Interviewer: What is the target?

Designer: It is an archaeal cytotoxic translational repressor from a toxin-antitoxin system. The site spans strands, helices and the loops beside them, and the binder is an antibody Fv.

Interviewer: The target sequence is: MFSVSLHPDVVKFLDRLAEPDRKRCVDVLKKLKEDPFTPRSGVDIKKLKGEKRVMYRLRIGDYRFEYFVEGNSVYVVEAFKRSRGYRK

The starting Fv is: VH: QVQLVQSGAEVKKPGASVKVSCKGSGYSFRYFDIHWVRQAPGQRLEWIGEIYPNKGRTYYNQKFKGRVTLTVDISASTAYMELSSLRSEDTAVYYCARSSMQNYLGHGLGVWGQGTLVTVSS VL: DVVMTQSPLSLPVTPGEPASISCRSSQSVVSSLSGNRLNWYLQKPGQSPQLLIYGASNRASGVPDRFSGSGSGTDFTLKISRVEAEDVGVYYCMQDKHYPPTFGQGTKVEIK

Computed backbone of the complex, before any changes:
Amino acid sequence: MFSVSLHPDVVKFLDRLAEPDRKRCVDVLKKLKEDPFTPRSGVDIKKLKGEKRVMYRLRIGDYRFEYFVEGNSVYVVEAFKRSRGYRK
Amino acid sequence: QVQLVQSGAEVKKPGASVKVSCKGSGYSFRYFDIHWVRQAPGQRLEWIGEIYPNKGRTYYNQKFKGRVTLTVDISASTAYMELSSLRSEDTAVYYCARSSMQNYLGHGLGVWGQGTLVTVSS
Amino acid sequence: DVVMTQSPLSLPVTPGEPASISCRSSQSVVSSLSGNRLNWYLQKPGQSPQLLIYGASNRASGVPDRFSGSGSGTDFTLKISRVEAEDVGVYYCMQDKHYPPTFGQGTKVEIK
Repeated sequence: MFSVSLHPDVVKFLDRLAEPDRKRCVDVLKKLKEDPFTPRSGVDIKKLKGEKRVMYRLRIGDYRFEYFVEGNSVYVVEAFKRSRGYRK
Repeated sequence: QVQLVQSGAEVKKPGASVKVSCKGSGYSFRYFDIHWVRQAPGQRLEWIGEIYPNKGRTYYNQKFKGRVTLTVDISASTAYMELSSLRSEDTAVYYCARSSMQNYLGHGLGVWGQGTLVTVSS
Repeated sequence: DVVMTQSPLSLPVTPGEPASISCRSSQSVVSSLSGNRLNWYLQKPGQSPQLLIYGASNRASGVPDRFSGSGSGTDFTLKISRVEAEDVGVYYCMQDKHYPPTFGQGTKVEIK
């Protein structure tokens, strides 16, 4: 099993969410512990193109979480809502 | 191995500025916060601020309002802390530290630089 | 700022005996997602601080199992089950729930 670590900004993002959305996001993020690479039912993973470092994106409803894997650890380093903000 | 190596000791006069560097190696520098913490002689540790290299986002302790600037050079894997308008009470050892994201039940400062003594005297 | 209060401030110990250090915060340091945002550091003489415990009770990598942390909310304890000579130094608790993160006064552990 992989360990899943959240950047403090991701934790703050989750803390701002209403309880149903926060619980849903946390539950799906925990599924990366089993396999952070393979898209599957309930775990919408996409490998990001064009990055020097291999990056992945997990989609949970309107929310996006970007991460990389190093050794046996998953590092979730960014979170955002698709309808707001970031174009990068 | 993960390492943070800081620039050498500085002696400054009141009113001057100092810029301390902190070079990281052995990890993905872009994605881990760098924190700055100081310790005056015989005093407790005091948090100065943090920077997330990936976004350039900073948080500062309001105690240092307007006197501290944190920056990074990602290509050089180096963080910088600049403290201006120095006073004698700014004499301290200044540390950089990286977060230890070993699980999602929080984090501590798991990797520390060796410290940089900054002495402010007239 | 959240005030972190350690007790005792000085702790002379005999090698092989247990030691216990208390840390109390002026406000709760519990995050609903990440739990207790309380860390313990050891600063050995002439060295940089080193992380011992994060999240109140999790040992950092390479930290011997004689170190354990406990507590919740505002009251926390670091225990050393059998103090060794290499354990001397100043122990600090730190909260990182509230900005700015703040440290306790330190507890100096020394061999008597």

How should I read the comparisons?

Designer: Every structure and every effect on binding is a computed prediction, and none is measured. Binder residues carry HC or LC, for heavy or light chain, numbered sequentially along each; unprefixed residues are the target's. Each mutant is compared with the template, the best design so far.

Interviewer: What is the expected affinity change for HC Y104L/H107S?

Designer: None to speak of. In the template, HC Y104 lies against V4, S5, L6 and K30, and HC H107 against P8. Leucine only grazes V4, and serine makes no lasting contact. The contacts don't explain why these CDR-H3 losses are tolerated.

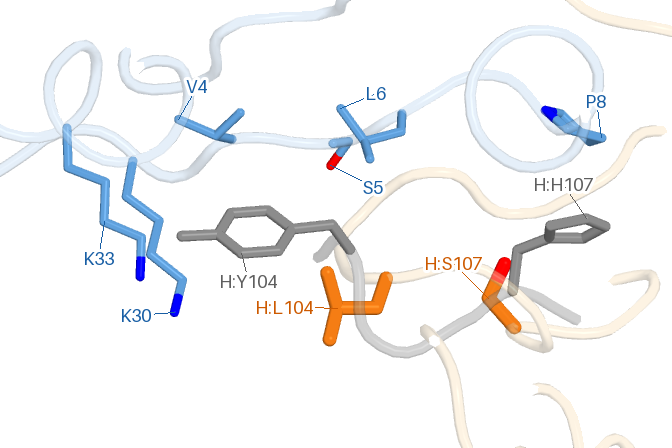
HC Y104L/H107S near V4, L6, P8 and K30, with old side chains gray, new ones orange and target residues blue. In every panel, a dashed line is a polar contact in that particular model; only those that persist from model to model count as bonds in the text.

Interviewer: Is the effect of HC K55H/Y104D with LC S31L positive, negative or null?

Designer: Null, as predicted. HC H55 replaces a salt bridge to E78 with a hydrogen bond, while HC D104 trades aromatic packing for a salt bridge to K33. LC L31 rests on D15, whose hydrogen bond passes from LC S31 to LC S34. Gains and losses may cancel.

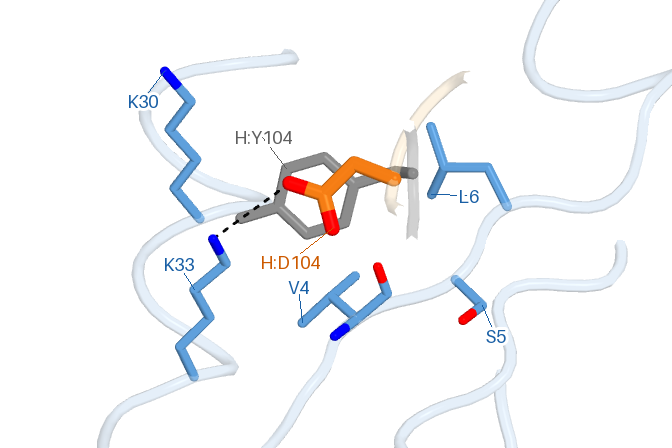
HC Y104D with V4, S5, L6, K30 and K33.

Interviewer: Would HC M101V improve, impair or maintain binding?

Designer: It likely maintains it. The CDR-H3 methionine covers H7 and Y75, and its backbone hydrogen-bonds to S5. The shorter valine simply sits against S5, which apparently suffices in this template.

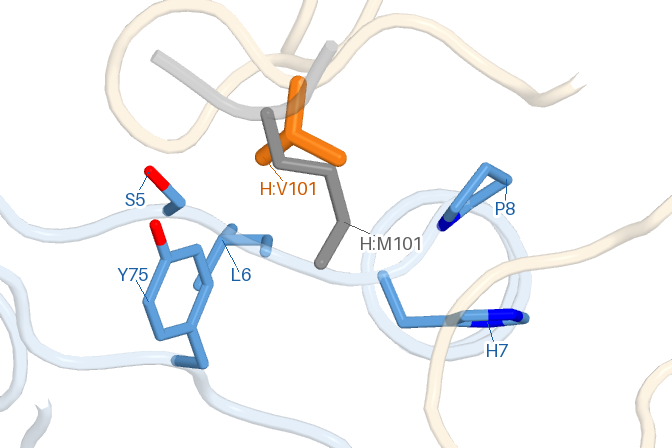
HC M101V with S5, H7 and Y75.

Interviewer: Is HC Y104L alone likely to be harmful?

Designer: No, likely neutral. Leucine gives up V4 and S5 but keeps L6 and K30, and HC S28 gains contact with F68. The aromatic ring seems dispensable at this stage, and the starting design remains the template.

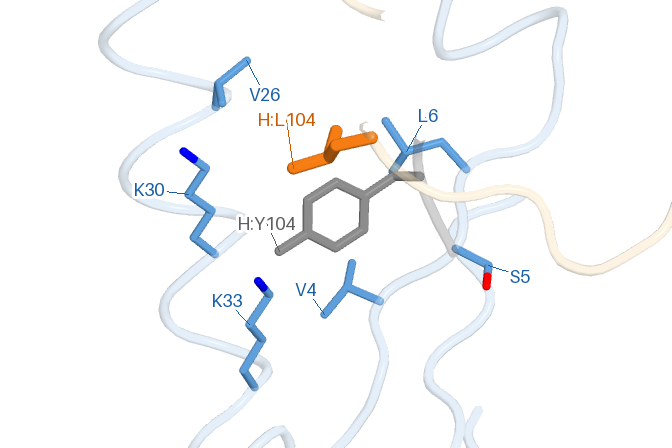
HC Y104L with V4, S5, L6 and K30.

Interviewer: What change is expected from LC S32G?

Designer: A large increase in predicted affinity, so this becomes the template. The CDR-L1 serine only brushes D15 and R22, and glycine brushes D15. Elsewhere, HC K55 gains a salt bridge to D9 and HC Y104 reaches V26, though hydrogen bonds to V77 and K12 disappear. Glycine allows backbone shapes that serine disfavors, which may let the Fv settle better.

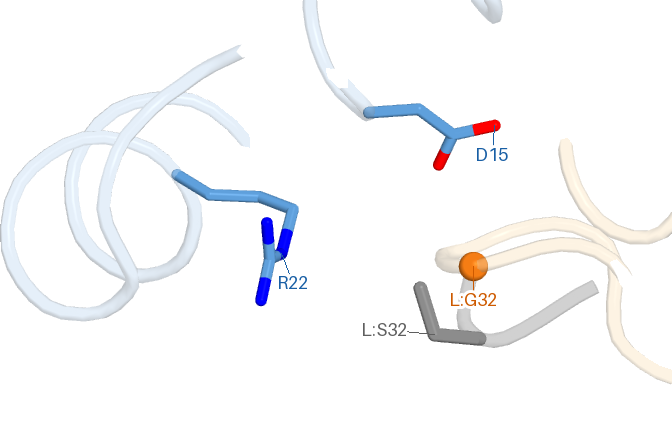
LC S32G with D15 and R22.

Interviewer: Is LC V29L/P101H positive, negative or null for affinity?

Designer: Positive in the prediction, and both edits carry forward. Neither position, in CDR-L1 and CDR-L3 respectively, holds a contact with the target before or after. An effect on loop shape is possible, but the contacts offer no explanation.

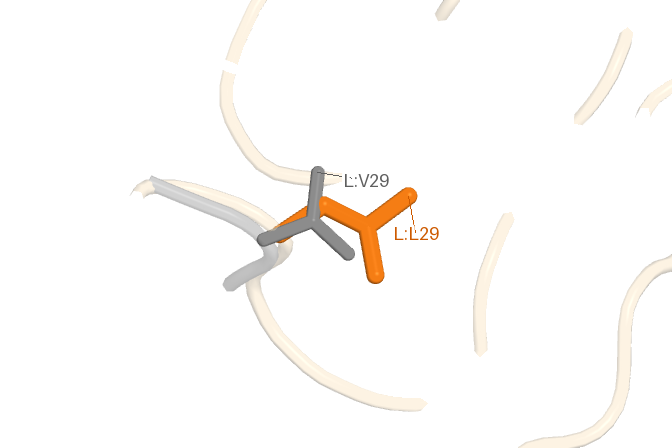
LC V29L, with no target residue close enough to draw.

Interviewer: Estimate whether HC S28R/Y59F/L105T improves, impairs or maintains binding.

Designer: It likely improves it, and all three join the template. In CDR-H1, HC S28 hydrogen-bonds to R53 and E70 and touches F68. Arginine lies along R53 and F68, bonds to the V54 backbone, and holds E70 through its own backbone. That reach may outweigh the like charge of R53. HC F59 and HC T105 make no stable contact here, but no edit can be credited alone.

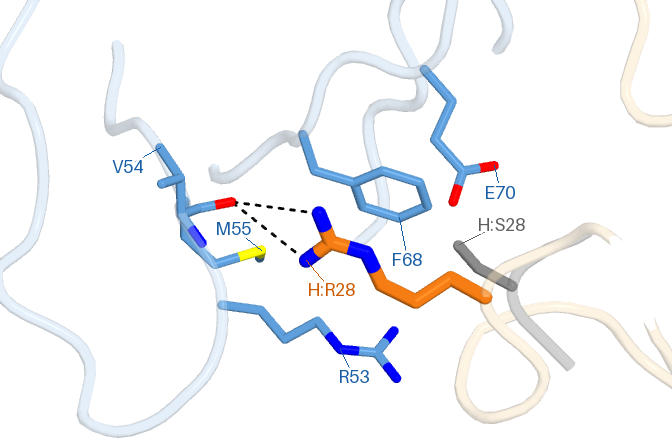
HC S28R with R53, V54, F68 and E70.

Interviewer: Is HC F32M/N103L likely to harm binding?

Designer: Yes, likely harmful. HC F32 spans F68 and Y75, whereas methionine keeps only Y75. HC L103 turns a glancing contact into packing on V4 and L6 and a backbone bond to V4, but HC Y104 loses L6. The new contacts may not repay the lost aromatic packing.

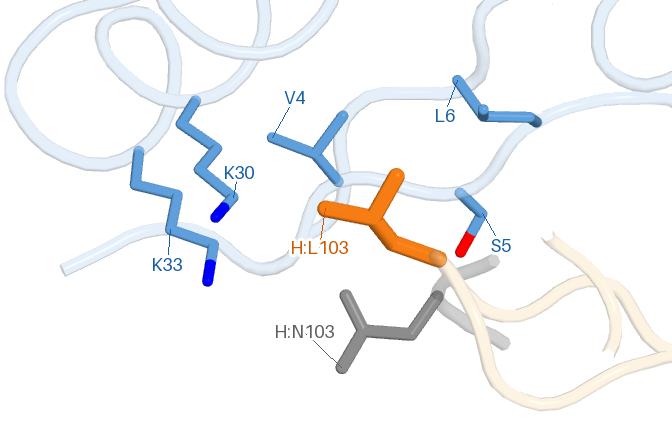
HC N103L with V4, S5 and L6.

Interviewer: How is affinity expected to change with LC G32Y?

Designer: It is predicted to decrease. Tyrosine loses glycine's light touch on D15 and finds no partner. The pose shifts, and despite some new contacts, HC F32 leaves Y75 and HC M101 leaves S5 and H7. With serine also behind glycine, this position seems to prefer no side chain.

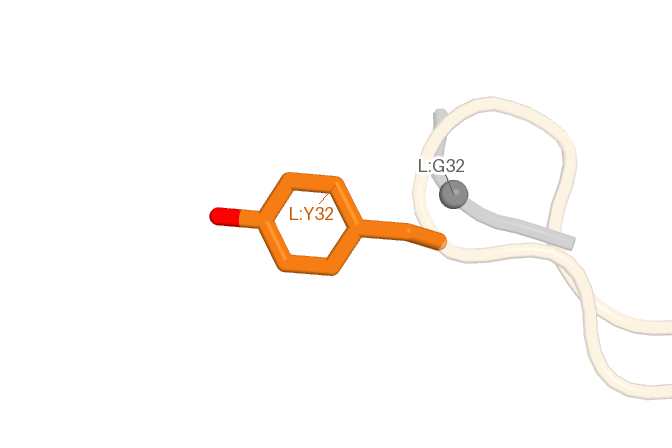
LC G32Y, with the old binder laid onto the new pose and no target residue close enough to draw.

Interviewer: Is the effect of HC F32W/D33G positive, negative or null?

Designer: Strongly negative, as modelled. Tryptophan merely skims Y75 where phenylalanine fits against both F68 and Y75, and glycine removes the aspartate's hydrogen bond to H7. The pose moves, breaking links to V54, D9 and S5. Added bulk, the missing bond or both could be responsible.

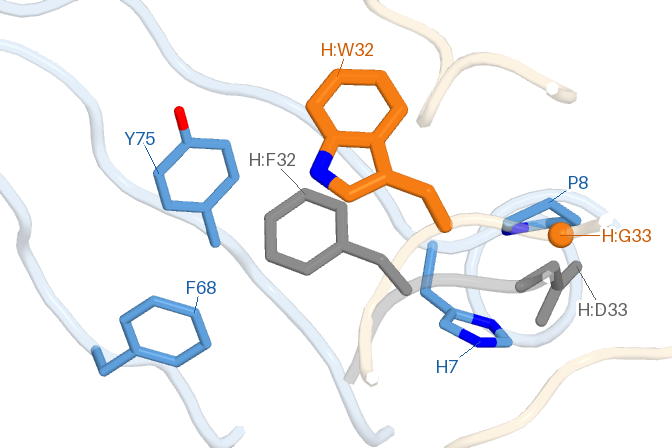
HC F32W/D33G with H7, P8, F68 and Y75.

Interviewer: Does HC Y52W/M101S with LC L33M improve, impair or maintain binding?

Designer: It likely impairs it. HC W52 keeps H7 and adds V77 and a hydrogen bond to D9. However, HC S101 surrenders methionine's hold on S5, L6 and H7, scarcely reaching Y75. LC M33 meets only V11, where leucine covers L14, D15, R22 and V26. Lost nonpolar packing plausibly dominates.

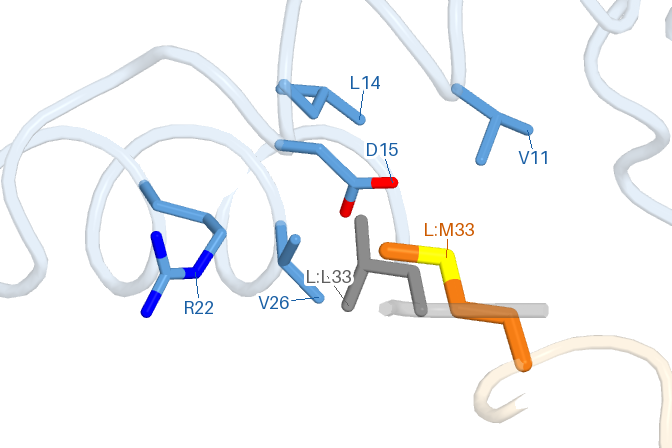
LC L33M with V11, L14, D15, R22 and V26.

Interviewer: Is HC Y52F likely to be harmful?

Designer: Yes, likely very harmful. Either ring at this CDR-H2 position rests on H7, so the contacts don't account for the drop. The only chemical difference is the hydroxyl, which suggests that it matters, perhaps in organizing nearby polar groups.

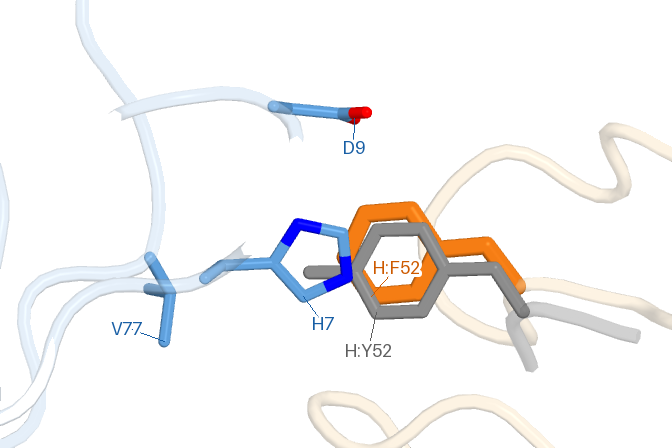
HC Y52F with H7, D9 and V77.

Interviewer: What is the expected affinity change for HC F59Y?

Designer: Essentially none, so the template keeps phenylalanine. Restoring this CDR-H2 tyrosine adds only a faint contact with K12. The earlier gain from HC S28R/Y59F/L105T therefore probably owes little to this position.

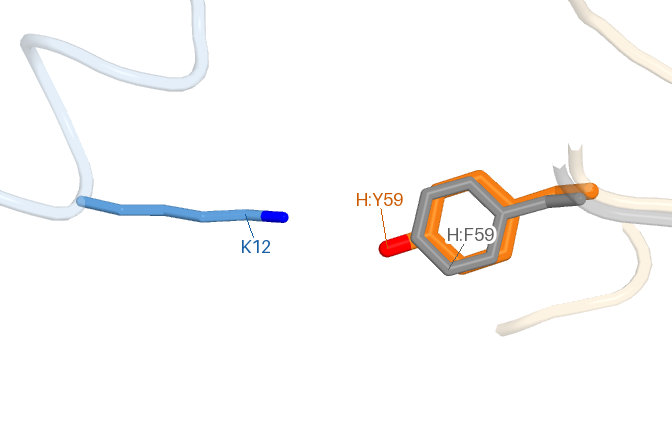
HC F59Y with K12.

Interviewer: And is HC R57K positive, negative or null?

Designer: The prediction is strongly negative. Both CDR-H2 side chains form a salt bridge with D9, but lysine puts its charge near K12, and HC H107 loses its bond to the L6 backbone. Arginine's broad, flat end may engage D9 with less repulsion from K12.

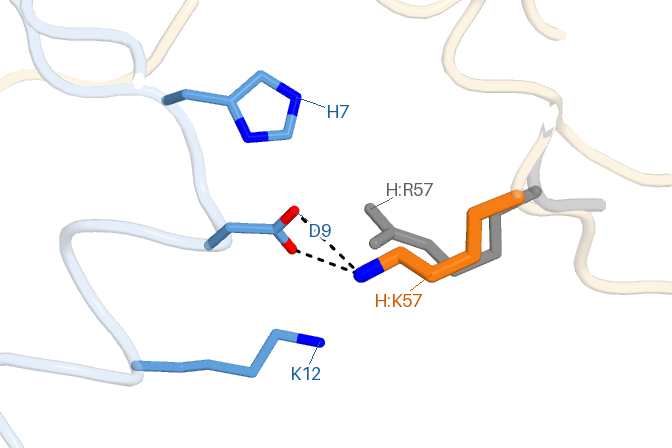
HC R57K with H7, D9 and K12.

Interviewer: What is your estimate for HC R28F/Y52H?

Designer: It likely impairs binding greatly. HC F28 still lies against R53 and F68 but lacks the hydrogen bonds to V54 and E70. HC H52 hardly reaches H7, where tyrosine packs, and HC K55 loses D9. Either edit could be costly.

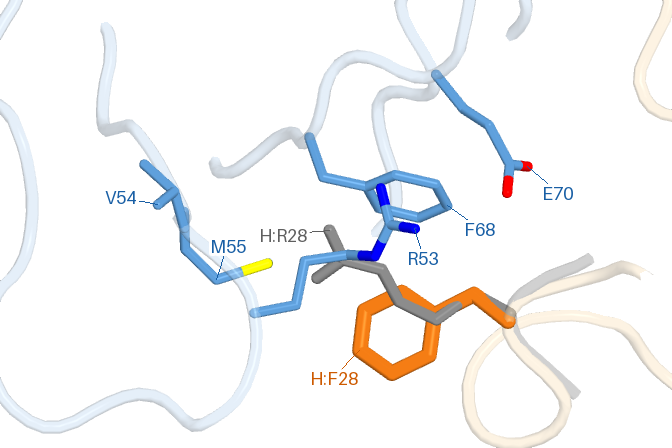
HC R28F with R53, V54, F68 and E70.

Interviewer: Is HC S99L likely to hurt binding?

Designer: No, likely beneficial, and it enters the template. Serine at this CDR-H3 position has no regular partner on the target, while leucine reaches P8, and the HC Q102 backbone gains a hydrogen bond to S5. A longer nonpolar side chain seems to suit the proline ring.

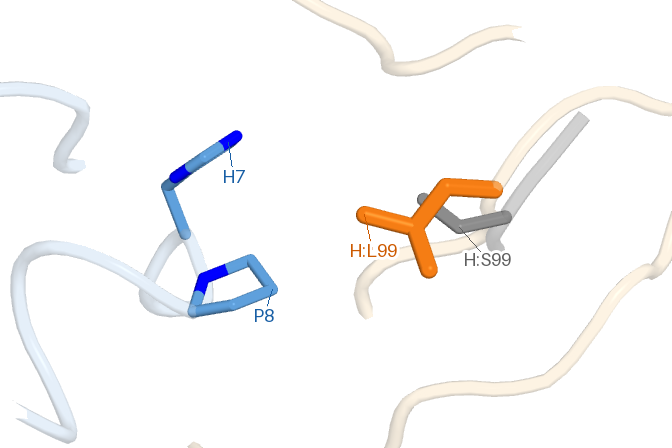
HC S99L with H7 and P8.

Interviewer: What affinity change do you expect from HC Y27T/D33N?

Designer: A predicted decrease. HC T27 touches R53 and bonds to E70, which tyrosine only grazes, and HC N33 keeps the bond to H7. Yet HC R28 loses its bond to E70, HC K55 its bridge to D9, and HC Q102 its bond to S5. These indirect losses may outweigh the local gain.

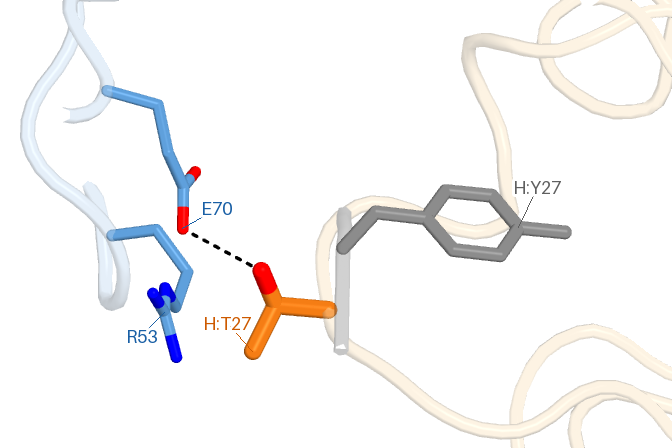
HC Y27T with R53 and E70.

Interviewer: Which design is best overall?

Designer: The one carrying HC S28R/Y59F/S99L/L105T and LC V29L/S32G/P101H, predicted to bind far better than the start. Its sequence is: VH: QVQLVQSGAEVKKPGASVKVSCKGSGYRFRYFDIHWVRQAPGQRLEWIGEIYPNKGRTFYNQKFKGRVTLTVDISASTAYMELSSLRSEDTAVYYCARLSMQNYTGHGLGVWGQGTLVTVSS VL: DVVMTQSPLSLPVTPGEPASISCRSSQSLVSGLSGNRLNWYLQKPGQSPQLLIYGASNRASGVPDRFSGSGSGTDFTLKISRVEAEDVGVYYCMQDKHYPHTFGQGTKVEIK

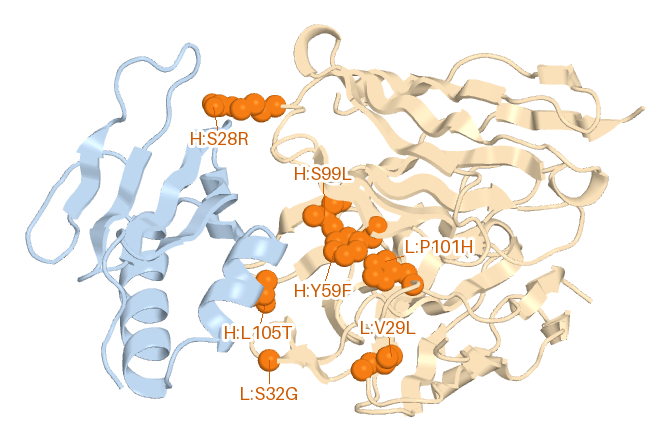
The whole final complex, with the target pale blue, the binder pale orange and side chains that differ from the start as orange spheres.

Interviewer: So what does this target want from a binder?

Designer: The predictions favor a close fit around H7, P8 and D9. H7 takes a hydrogen bond from HC D33 and the ring of HC Y52, P8 takes packing from HC L99 and HC H107, and D9 pairs with the positive HC K55 and HC R57.

On one side, they favor HC R28 for packing and hydrogen bonding around R53, V54 and E70, with the aromatic HC Y31 and HC F32 over F68. On the other, they favor glycine at LC 32, beside the nonpolar LC L33 on the helices. CDR-H3 meets the V4 to L6 strand through backbone bonds, and its side chains at HC 101, 104 and 107 tolerate change, at least in the starting design.

They argue against tyrosine at LC 32, and against even the conservative-looking HC Y52F and HC R57K. Mutants that replace HC F32, HC D33 or LC L33 also fare worse, though always alongside other edits, so those warnings are less certain.